# Reading an antibody interface on a nuclear transport factor 2 family protein

The target is a nuclear transport factor 2 family protein from Aurantimonas sp. CSK15Z-1, possibly one domain of it. The site spans helices near the start of its chain, neighboring loops and a strand hairpin near its end. The binder is an antibody Fv, numbered sequentially along each chain.

Target sequence: MSDIEFAVRRFVEAFNASDWSGLAGLLAEDVAYDPAGGERLIGRQAVHEHLALQARKGRRTLEDLAVFRTEDAPRAALECTLRLDAAPDGARTRRAAALFFDIDDGWISRITAYERPAG

Starting design: VH: QVQLQESGAELVRPGASVKLSCKASGYTFTDYNINWVKQRPGQGLEWIGNIFPGSGDTNYNQKFKDKATLTVDKSSNTAYIQLSSPTSEDSAVYYCTRQNKYENYWGQGTTLTVSA VL: DIQLTQSPALMSASPGEKVTMTCSASSSVNAVYWYQQKPRSSPKPWIYLTSNLQSGVPARFSGSGSGTSYSLTISSMEAEDAATYYCQQANSKPKTFGGGTKLELK

This is the structural model for those sequences.
């Protein structure tokens, strides 16, 4: 298994376990994160804080996973369904989503997230 | 079984460009960065930069950006470092390495001597 | 750039003594790597991801630390352990090395 596929698998596992400290441990120190909405975040701590803050709005889960990688670059894409179980009443939504990853030396150095807009 | 075989020692005059090589074997060359590291006699270690052979993408330590050029030849599984306008400050052992989060392989080093 | 400061720069130990050397980072890192280097030899990867021994490294070696403070420990010095030890961070670019700790047999 390549560094690229391994890093994406570990990211999904940490994300779905709400293990924000474990997820931060997968990131390069100067990771760039472009969330589906809002401005780019720079740095491991900023991404950690952002994901923890998002978790207070409800549990987010990545499902229906399809992983794509390029042959000649350390990049991968994850096509998935993003499930949100909103707090406190548990209203569930599902949206098509894609995450694009740059992997550098086994560390995640860039994440770009896209979500299909609510209808 | 991963091996990085570096080229032999070089003696050059100041200003004469030099190109050192690192032949990789035992793994898929295009899947892992190759790093270059400099060690001057009796000194510590300096990371020069790396290159991802699959894409040719490079990262340079700013200190070496105008000194070193990293390239690869995918057909021969060989990485290169070219040093421009060498001075005595460039006399050192140059290592190629395959280092990521989990794995770390080093070549034997190439000694470069720049003499007047 | 993340600067790594190793202490002490030079130390000696008698056979059987416990040895501890440190690596201090100017800002937080995820992990450090350690190398052993003997004269006229290339650096040898020794410890990866702070605490994992490379294959063939004697069990008397250990690594620990987090954040900005890391250490390498030899539980009982042996003559063959005399060498220079370097720490490295490889999570942030440029990758950087400490200045080394030279360990001599007393």
């Amino acid at each position: 298994m390549s560094d690229i596929e391994f890093a994406v698998r570990r990211f999904v596992e940490a994300f779905n376990a709400s293990d924000w400290s474990g997820l931060a441990g997968l990131l390069a120190e100067d990771v760039a994160y472009d969330p589906a909405g809002g401005e780019r975040l720079i740095g491991r701590q900023a991404v950690h804080e952002h994901l923890a803050l998002q978790a207070r709005k409800g549990r987010r889960t990545l499902e229906d996973l399809a992983v794509f990688r390029t042959e000649d670059a350390p990049r991968a894409a994850l096509e998935c369904t993003l499930r949100l179980d909103a707090a406190p009443d548990g209203a569930r939504t599902r949206r098509a989503a894609a995450l694009f990853f740059d992997i550098d030396d086994g560390w995640i150095s860039r994440i770009t997230a896209y979500e299909r807009p609510a209808g | 079984q991963v091996q990085l075989q570096e080229s032999g020692a070089e003696l050059v005059r100041p200003g004469a460009s030099v190109k050192l090589s690192c032949k990789a074997s035992g793994y898929t060359f295009t899947d892992y960065n190759i790093n270059w590291v400099k060690q001057r006699p009796g000194q510590g270690l300096e990371w020069i930069g790396n290159i991802f052979p699959g894409s040719g993408d490079t990262n340079y330590n700013q200190k070496f950006k105008d000194k070193a050029t990293l390239t690869v030849d995918k057909s021969s599984n060989t990485a290169y470092i070219q040093l421009s306008s060498p001075t005595s400050e460039d006399s050192a052992v140059y290592y190629c390495t395959r280092q990521n989060k989990y794995e770390n392989y080093w070549g034997q080093g190439t000694t470069l001597t720049v003499s007047a | 750039d993340i600067q790594l400061t190793q202490s002490p720069a030079l130390m000696s130990a008698s056979p059987g003594e416990k040895v501890t050397m440190t690596c201090s980072a100017s800002s937080s890192v995820n992990a450090v790597y350690w190398y052993q280097q003997k004269p006229r030899s290339s650096p040898k990867p020794w410890i990866y991801l702070t605490s994992n021994l490379q294959s063939g490294v004697p069990a008397r070696f250990s690594g620990s630390g987090s954040g900005t403070s890391y250490s390498l420990t030899i539980s009982s010095m042996e003559a063959e352990d005399a060498a220079t030890y370097y720490c490295q961070q490889a999570n942030s670019k440029p990758k950087t090395f400490g200045g080394g700790t030279k360990l001599e047999l007393k």

All structures and binding effects here are computed, and none has been tested experimentally. Each step is compared with the current lead, initially the starting design.

## Step 1: heavy-chain lysine 101 to serine

What does a short side chain do here in CDR-H3?

Prediction: The replacement is strongly deleterious. Lys101 rests against target Gly106 and Trp107 and forms a main-chain hydrogen bond with target Asp105. With serine, no reliable complex emerges, suggesting that the long side chain helps seat the loop.

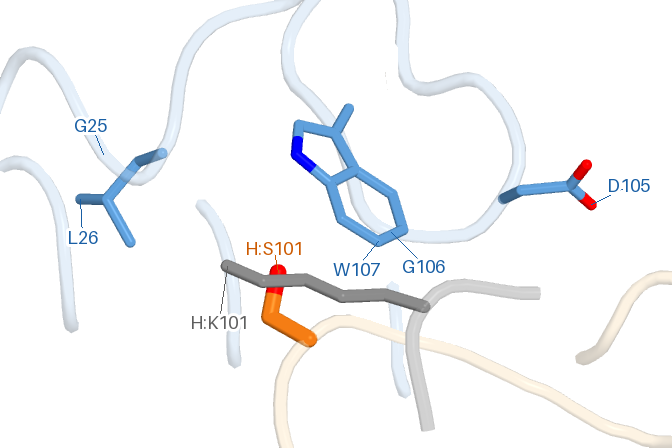
Heavy-chain lysine 101 (gray) to serine (orange), with target Asp105, Gly106 and Trp107 in blue. The close-ups each come from a single predicted structure, whose polar contacts are dashed; the description keeps to bonds found in a majority of the models.

## Step 2: heavy-chain asparagine 100 to leucine

Does the preceding position suit a hydrophobic residue?

Prediction: Leucine is expected to hurt greatly. Asn100 hydrogen-bonds to target Asp3 and lies against target Asp105. Leucine's side chain cannot hydrogen-bond to these acids, which may be why the model finds no dependable placement.

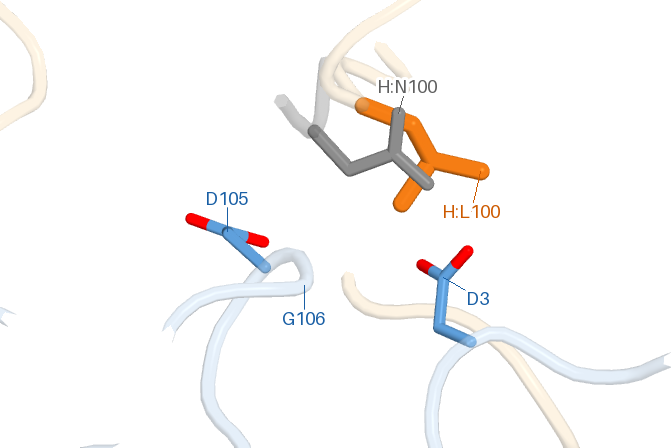
Heavy-chain asparagine 100 to leucine, overlaid on the lead's pose near target Asp3 and Asp105.

## Step 3: heavy-chain glycine 54 to alanine, serine 55 to alanine and lysine 101 to serine

How does Ser101 fare alongside two CDR-H2 alanines?

Prediction: The variant is far inferior by the score, and its placement is uncertain. In the lead, Gly54 grazes target Asp72 and Ser55 bonds to it through the main chain. Ser101 alone has a similar effect, so the alanines cannot be judged.

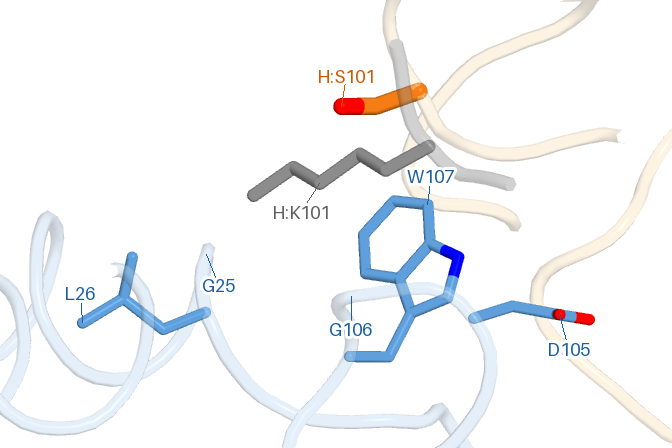
Heavy-chain lysine 101 to serine, overlaid on the lead's pose near target Asp105 and Trp107.

## Step 4: heavy-chain phenylalanine 52 to asparagine and light-chain asparagine 91 to serine

What follows from smaller residues in CDR-H2 and CDR-L3?

Prediction: The pair is beneficial and becomes the current lead. Asn52 largely gives up phenylalanine's packing on target Ala73 and Pro74. Light-chain Ser91 loses asparagine's contacts with target Ala28 and Arg44, but stays against target Trp107 and bonds more extensively with target Glu29.

Light-chain Ser28 now bonds to target Arg44, and light-chain Asn30 to target Ala24 and Glu29. A better-seated light chain may outweigh the lost packing, though neither replacement is isolated.

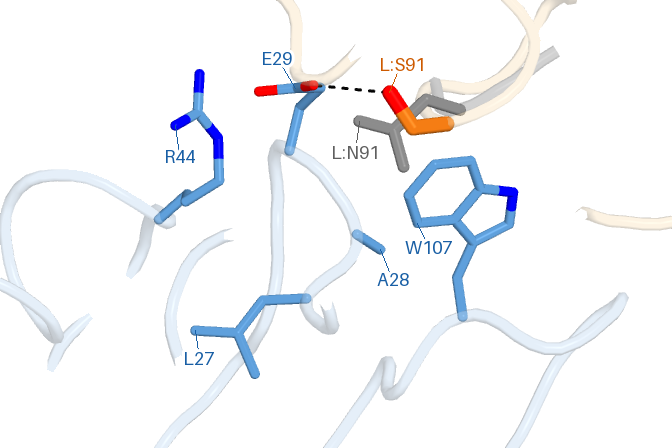
Light-chain asparagine 91 to serine, beside target Glu29, Arg44 and Trp107.

## Step 5: heavy-chain asparagine 33 to aspartate, asparagine 100 to glutamate and lysine 101 to serine

How do added acids in CDR-H1 and CDR-H3 combine with Ser101?

Prediction: The set is severely damaging, leaving no trustworthy complex. Asn33 hydrogen-bonds to target Asp104 and Asp105, and Asn100 to target Asp3, so both new acids would face like charges. Repulsion is plausible, but Ser101 could explain the result by itself.

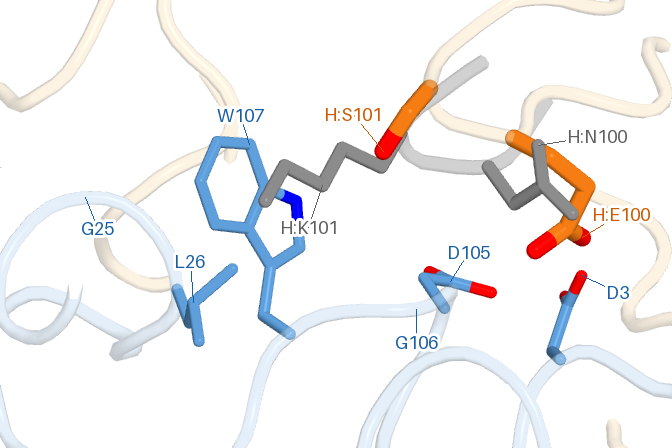
Heavy-chain asparagine 100 to glutamate and lysine 101 to serine, overlaid on the lead's pose near target Asp3, Asp105 and Trp107.

## Step 6: heavy-chain lysine 101 to arginine

Can another long, positive side chain stand in for lysine?

Prediction: Arginine is inferior by the score, so lysine stays. It preserves lysine's bonds to the backbone of target Gly25 and Asp105, keeps the packing on target Gly106 and Trp107, and adds target Leu26. These contacts do not explain the decline.

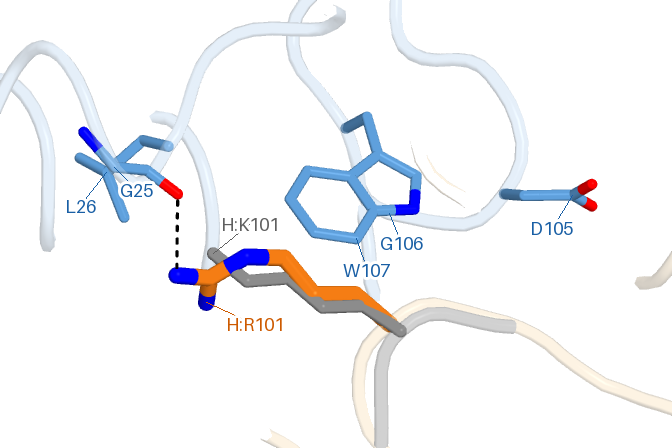
Heavy-chain lysine 101 to arginine, among target Gly25, Leu26 and Trp107.

## Step 7: heavy-chain tyrosine 32 to histidine, asparagine 52 to tyrosine and aspartate 57 to glutamine

What does this reshaping of CDR-H1 and CDR-H2 bring?

Prediction: The combination is advantageous and is carried forward. His32 hydrogen-bonds to target Asp3, which tyrosine only brushed. Tyr52 covers target Ile4, Ala73 and Pro74 and bonds to target Arg69, a fitting use of a ring with a polar tip. Gln57 reaches target Pro74, whereas aspartate had no lasting contact.

Heavy-chain Asn35 and Asn50 also gain bonds to target Asp105 and Asp104, respectively. The credit belongs to the set.

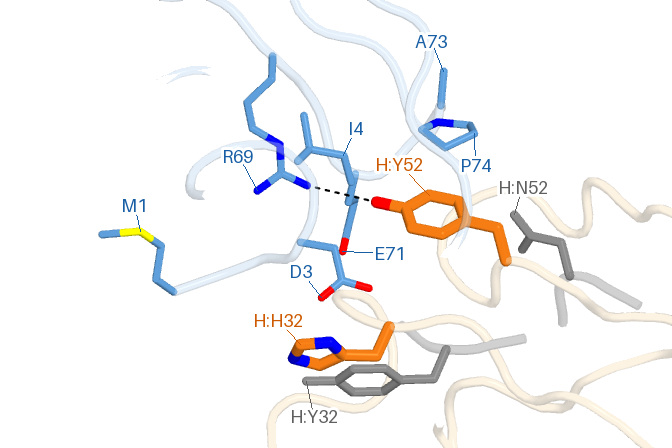
Heavy-chain tyrosine 32 to histidine and asparagine 52 to tyrosine, near target Asp3, Ile4, Arg69 and Pro74.

## Step 8: heavy-chain lysine 101 to serine

How does serine behave in this new setting?

Prediction: It is expected to hurt badly. Ser101 still touches target Trp107 but lacks lysine's bonds to target Gly25 and Asp105. Heavy-chain Asn33, Asn35 and Asn50 also lose bonds to target Asp104 or Asp105, suggesting that position 101 steadies the surrounding interface.

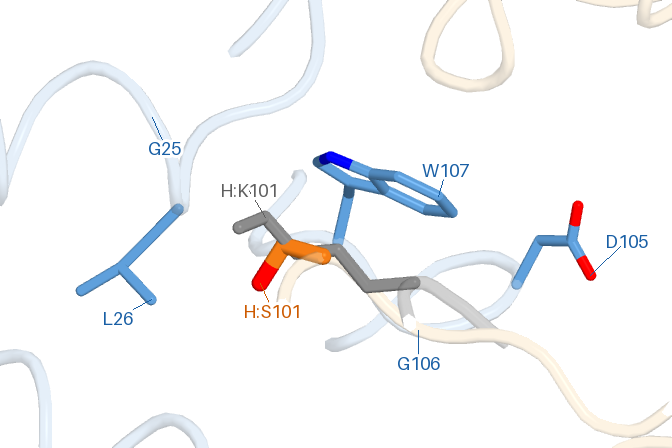
Heavy-chain lysine 101 to serine, beside target Gly25, Asp105 and Trp107.

## Step 9: heavy-chain lysine 101 to serine, light-chain glutamine 54 to alanine and light-chain serine 91 to asparagine

What happens when light-chain replacements accompany Ser101?

Prediction: Together they are strongly deleterious. Ser101 again lacks the bonds to target Gly25 and Asp105. Light-chain Asn91 gains the backbone of target Leu27 but engages target Glu29 less, while light-chain position 54 stays out of steady contact. Ser101 may account for the whole loss.

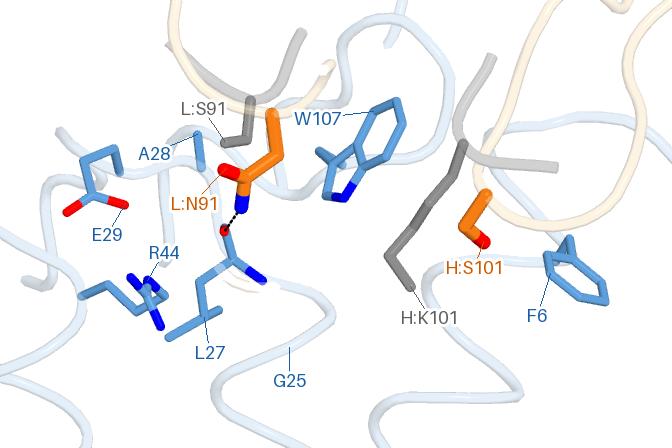
Light-chain serine 91 to asparagine and heavy-chain lysine 101 to serine, near target Gly25, Glu29 and Trp107.

## Step 10: heavy-chain threonine 30 to tyrosine and asparagine 33 to aspartate

How does CDR-H1 respond to a ring and an acid?

Prediction: The pair is highly damaging, and the model cannot place the antibody reliably. Thr30 only skims target Glu71, whereas Asn33 bonds to target Asp104 and Asp105. Swapping that hydrogen-bond donor for a negative charge is the likelier cause, although tyrosine may contribute.

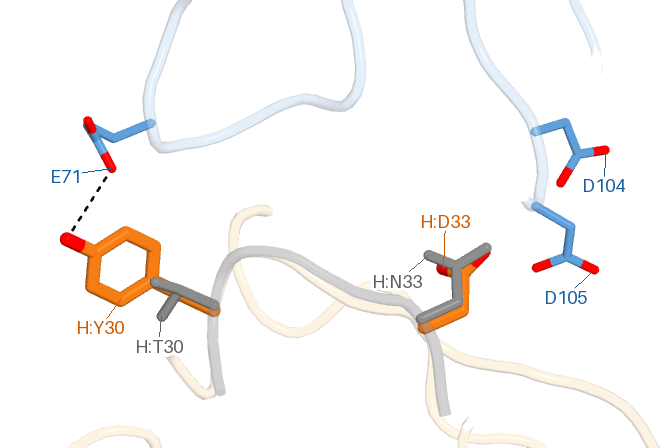
Heavy-chain threonine 30 to tyrosine and asparagine 33 to aspartate, with target Glu71, Asp104 and Asp105.

## Step 11: light-chain serine 28 to aspartate

What does an acid do in CDR-L1?

Prediction: The replacement is neutral and is not kept. Serine's hydrogen bond to target Arg44 disappears, and aspartate only grazes that residue and target Glu29, forming no salt bridge. The bond may be dispensable, or offset by a new salt bridge from heavy-chain Asp31 to target Arg69.

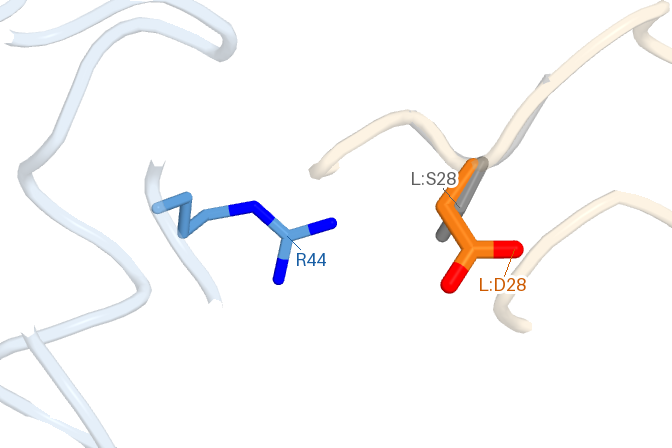
Light-chain serine 28 to aspartate, beside target Arg44.

## Step 12: heavy-chain tyrosine 102 to valine

Does this CDR-H3 position need its ring?

Prediction: Valine is tolerated, with no clear gain, so tyrosine remains. Tyr102 leans on target Phe6, while valine makes no lasting contact. The aromatic packing appears to contribute little.

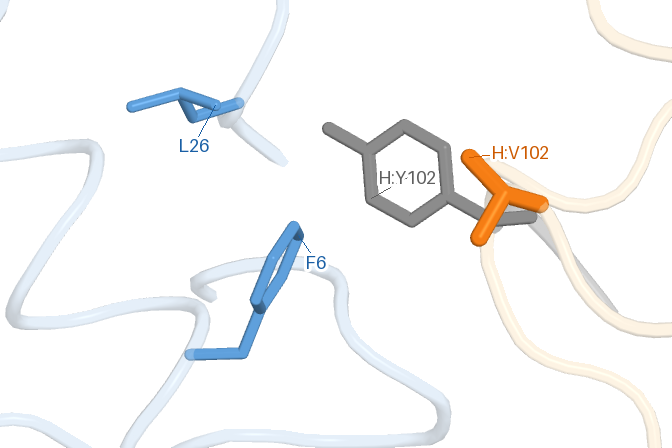
Heavy-chain tyrosine 102 to valine, near target Phe6 and Leu26.

## Step 13: heavy-chain serine 55 to alanine, glutamine 57 to serine and lysine 101 to serine

What comes of trimming CDR-H2 and CDR-H3 together?

Prediction: The result is far inferior by the score. Ala55 loses touch with target Asp72, and Ser57 with target Pro74. Ser101 contacts target Leu26 and Trp107, but the bonds lost in step 8 vanish again, so the CDR-H2 replacements need not be responsible.

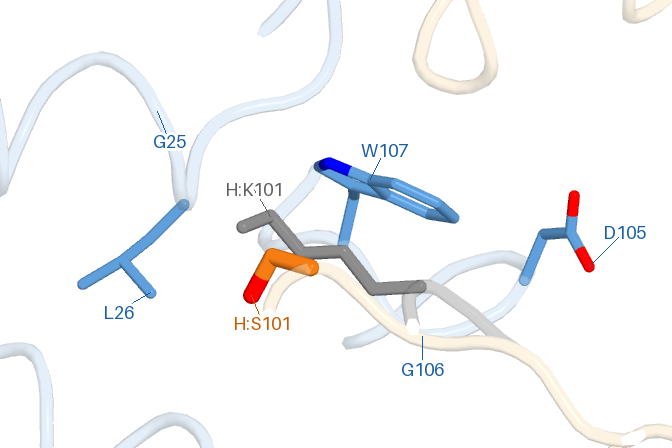
Heavy-chain lysine 101 to serine, with target Leu26, Asp105 and Trp107.

## Step 14: heavy-chain asparagine 59 to phenylalanine, heavy-chain asparagine 100 to arginine and light-chain serine 92 to proline

How do two bulkier residues and a CDR-L3 proline fare?

Prediction: The trio is expected to hurt greatly, with no convincing complex. In the lead, Asn59 bonds to target Asp104, Asn100 bonds to target Asp3, and light-chain Ser92 lies against target Glu29. Phenylalanine removes a polar partner, arginine may be too large despite its suitable charge, and proline constrains the backbone. Their effects cannot be separated.

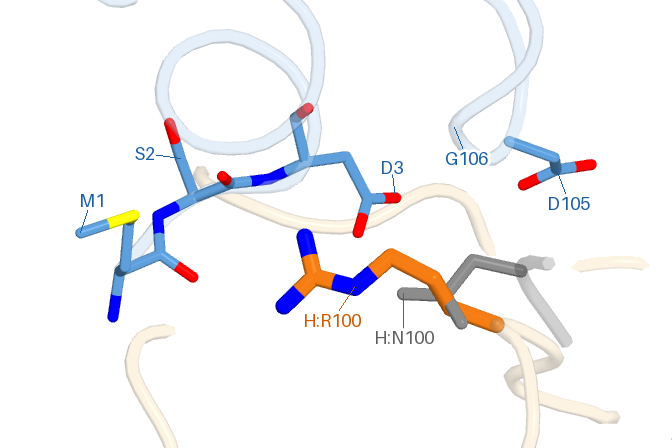
Heavy-chain asparagine 100 to arginine, overlaid on the lead's pose near target Asp3 and Asp105.

## Step 15: heavy-chain lysine 101 to arginine

How does arginine fare with His32, Tyr52 and Gln57 present?

Prediction: Here it is beneficial and joins the current lead. Arg101 keeps the bond to target Gly25 and extends the packing from target Trp107 to Leu26 and Gly106, though the main-chain bond with target Asp105 goes. Heavy-chain Asp31 and Tyr52 gain bonds to the backbone of target Asp3 and Glu71, respectively.

Its local packing resembles that in step 6, so the reversal probably depends on the surrounding loops.

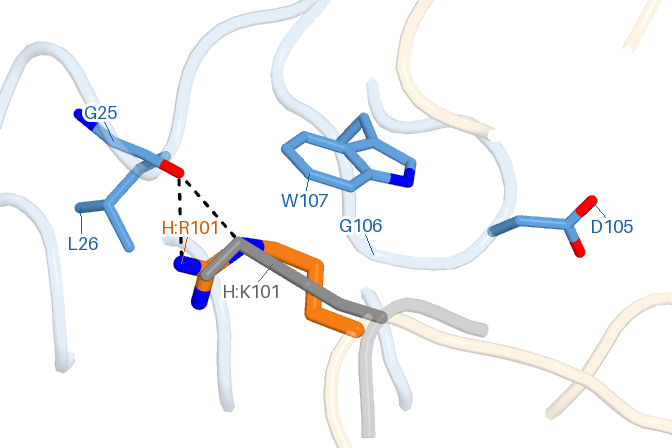
Heavy-chain lysine 101 to arginine, against target Gly25, Leu26, Gly106 and Trp107.

## Step 16: heavy-chain tyrosine 102 to glutamate

What does a negative charge do next to Arg101?

Prediction: Glutamate is advantageous and is retained. In this lead, Tyr102 touches target Phe6 and hydrogen-bonds to target Arg10. Glu102 gives up the ring contact and forms a salt bridge with that arginine. Since valine earlier shed the ring without benefit, charge pairing is the likely source of the gain.

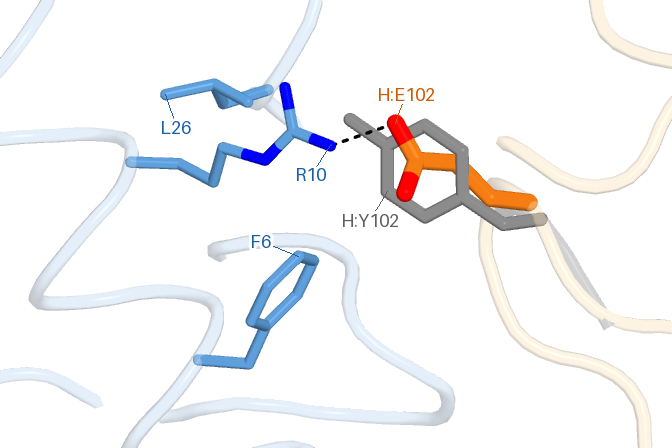
Heavy-chain tyrosine 102 to glutamate, near target Phe6 and Arg10.

## The resulting design

The best design is the lead after step 16, far superior to the start by the score and with a confidently modeled interface. It carries heavy-chain His32, Tyr52, Gln57, Arg101 and Glu102, plus light-chain Ser91.

Final design: VH: QVQLQESGAELVRPGASVKLSCKASGYTFTDHNINWVKQRPGQGLEWIGNIYPGSGQTNYNQKFKDKATLTVDKSSNTAYIQLSSPTSEDSAVYYCTRQNREENYWGQGTTLTVSA VL: DIQLTQSPALMSASPGEKVTMTCSASSSVNAVYWYQQKPRSSPKPWIYLTSNLQSGVPARFSGSGSGTSYSLTISSMEAEDAATYYCQQASSKPKTFGGGTKLELK

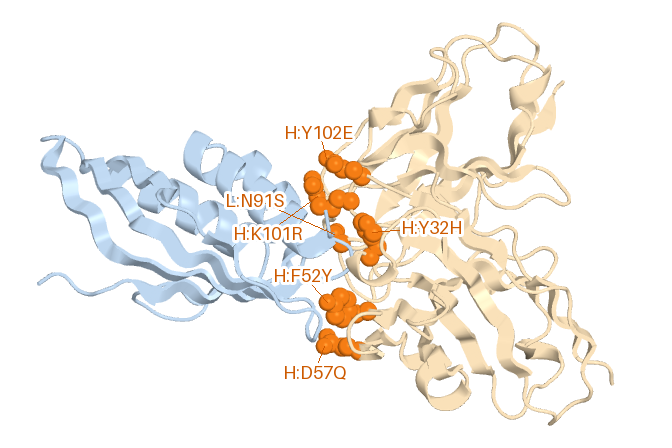
The final complex, with the target pale blue, the binder pale orange and side chains that differ from the start as orange spheres.

## What this target wants

The predictions favor a long, positive side chain at heavy-chain 101, reaching the backbone of target Gly25 and lying against target Trp107. Whether lysine or arginine does better depends on the setting. At heavy-chain 102, they favor an acid facing target Arg10.

The target's acids are best met by hydrogen-bond donors and positive charges. Heavy-chain His32 and Asn100 serve target Asp3. Heavy-chain Asn33, Asn35, Asn50 and Asn59 surround target Asp104 and Asp105, with salt bridges from light-chain Lys93 and Lys95. Heavy-chain Tyr52 over target Pro74 and a small, polar light-chain Ser91 beside target Glu29 also fit, though both arrive with other replacements.

The clearest choices to avoid are serine at heavy-chain 101 and leucine at heavy-chain 100. Acids at heavy-chain 33 or 100 also look unfavorable, on evidence from combined replacements only.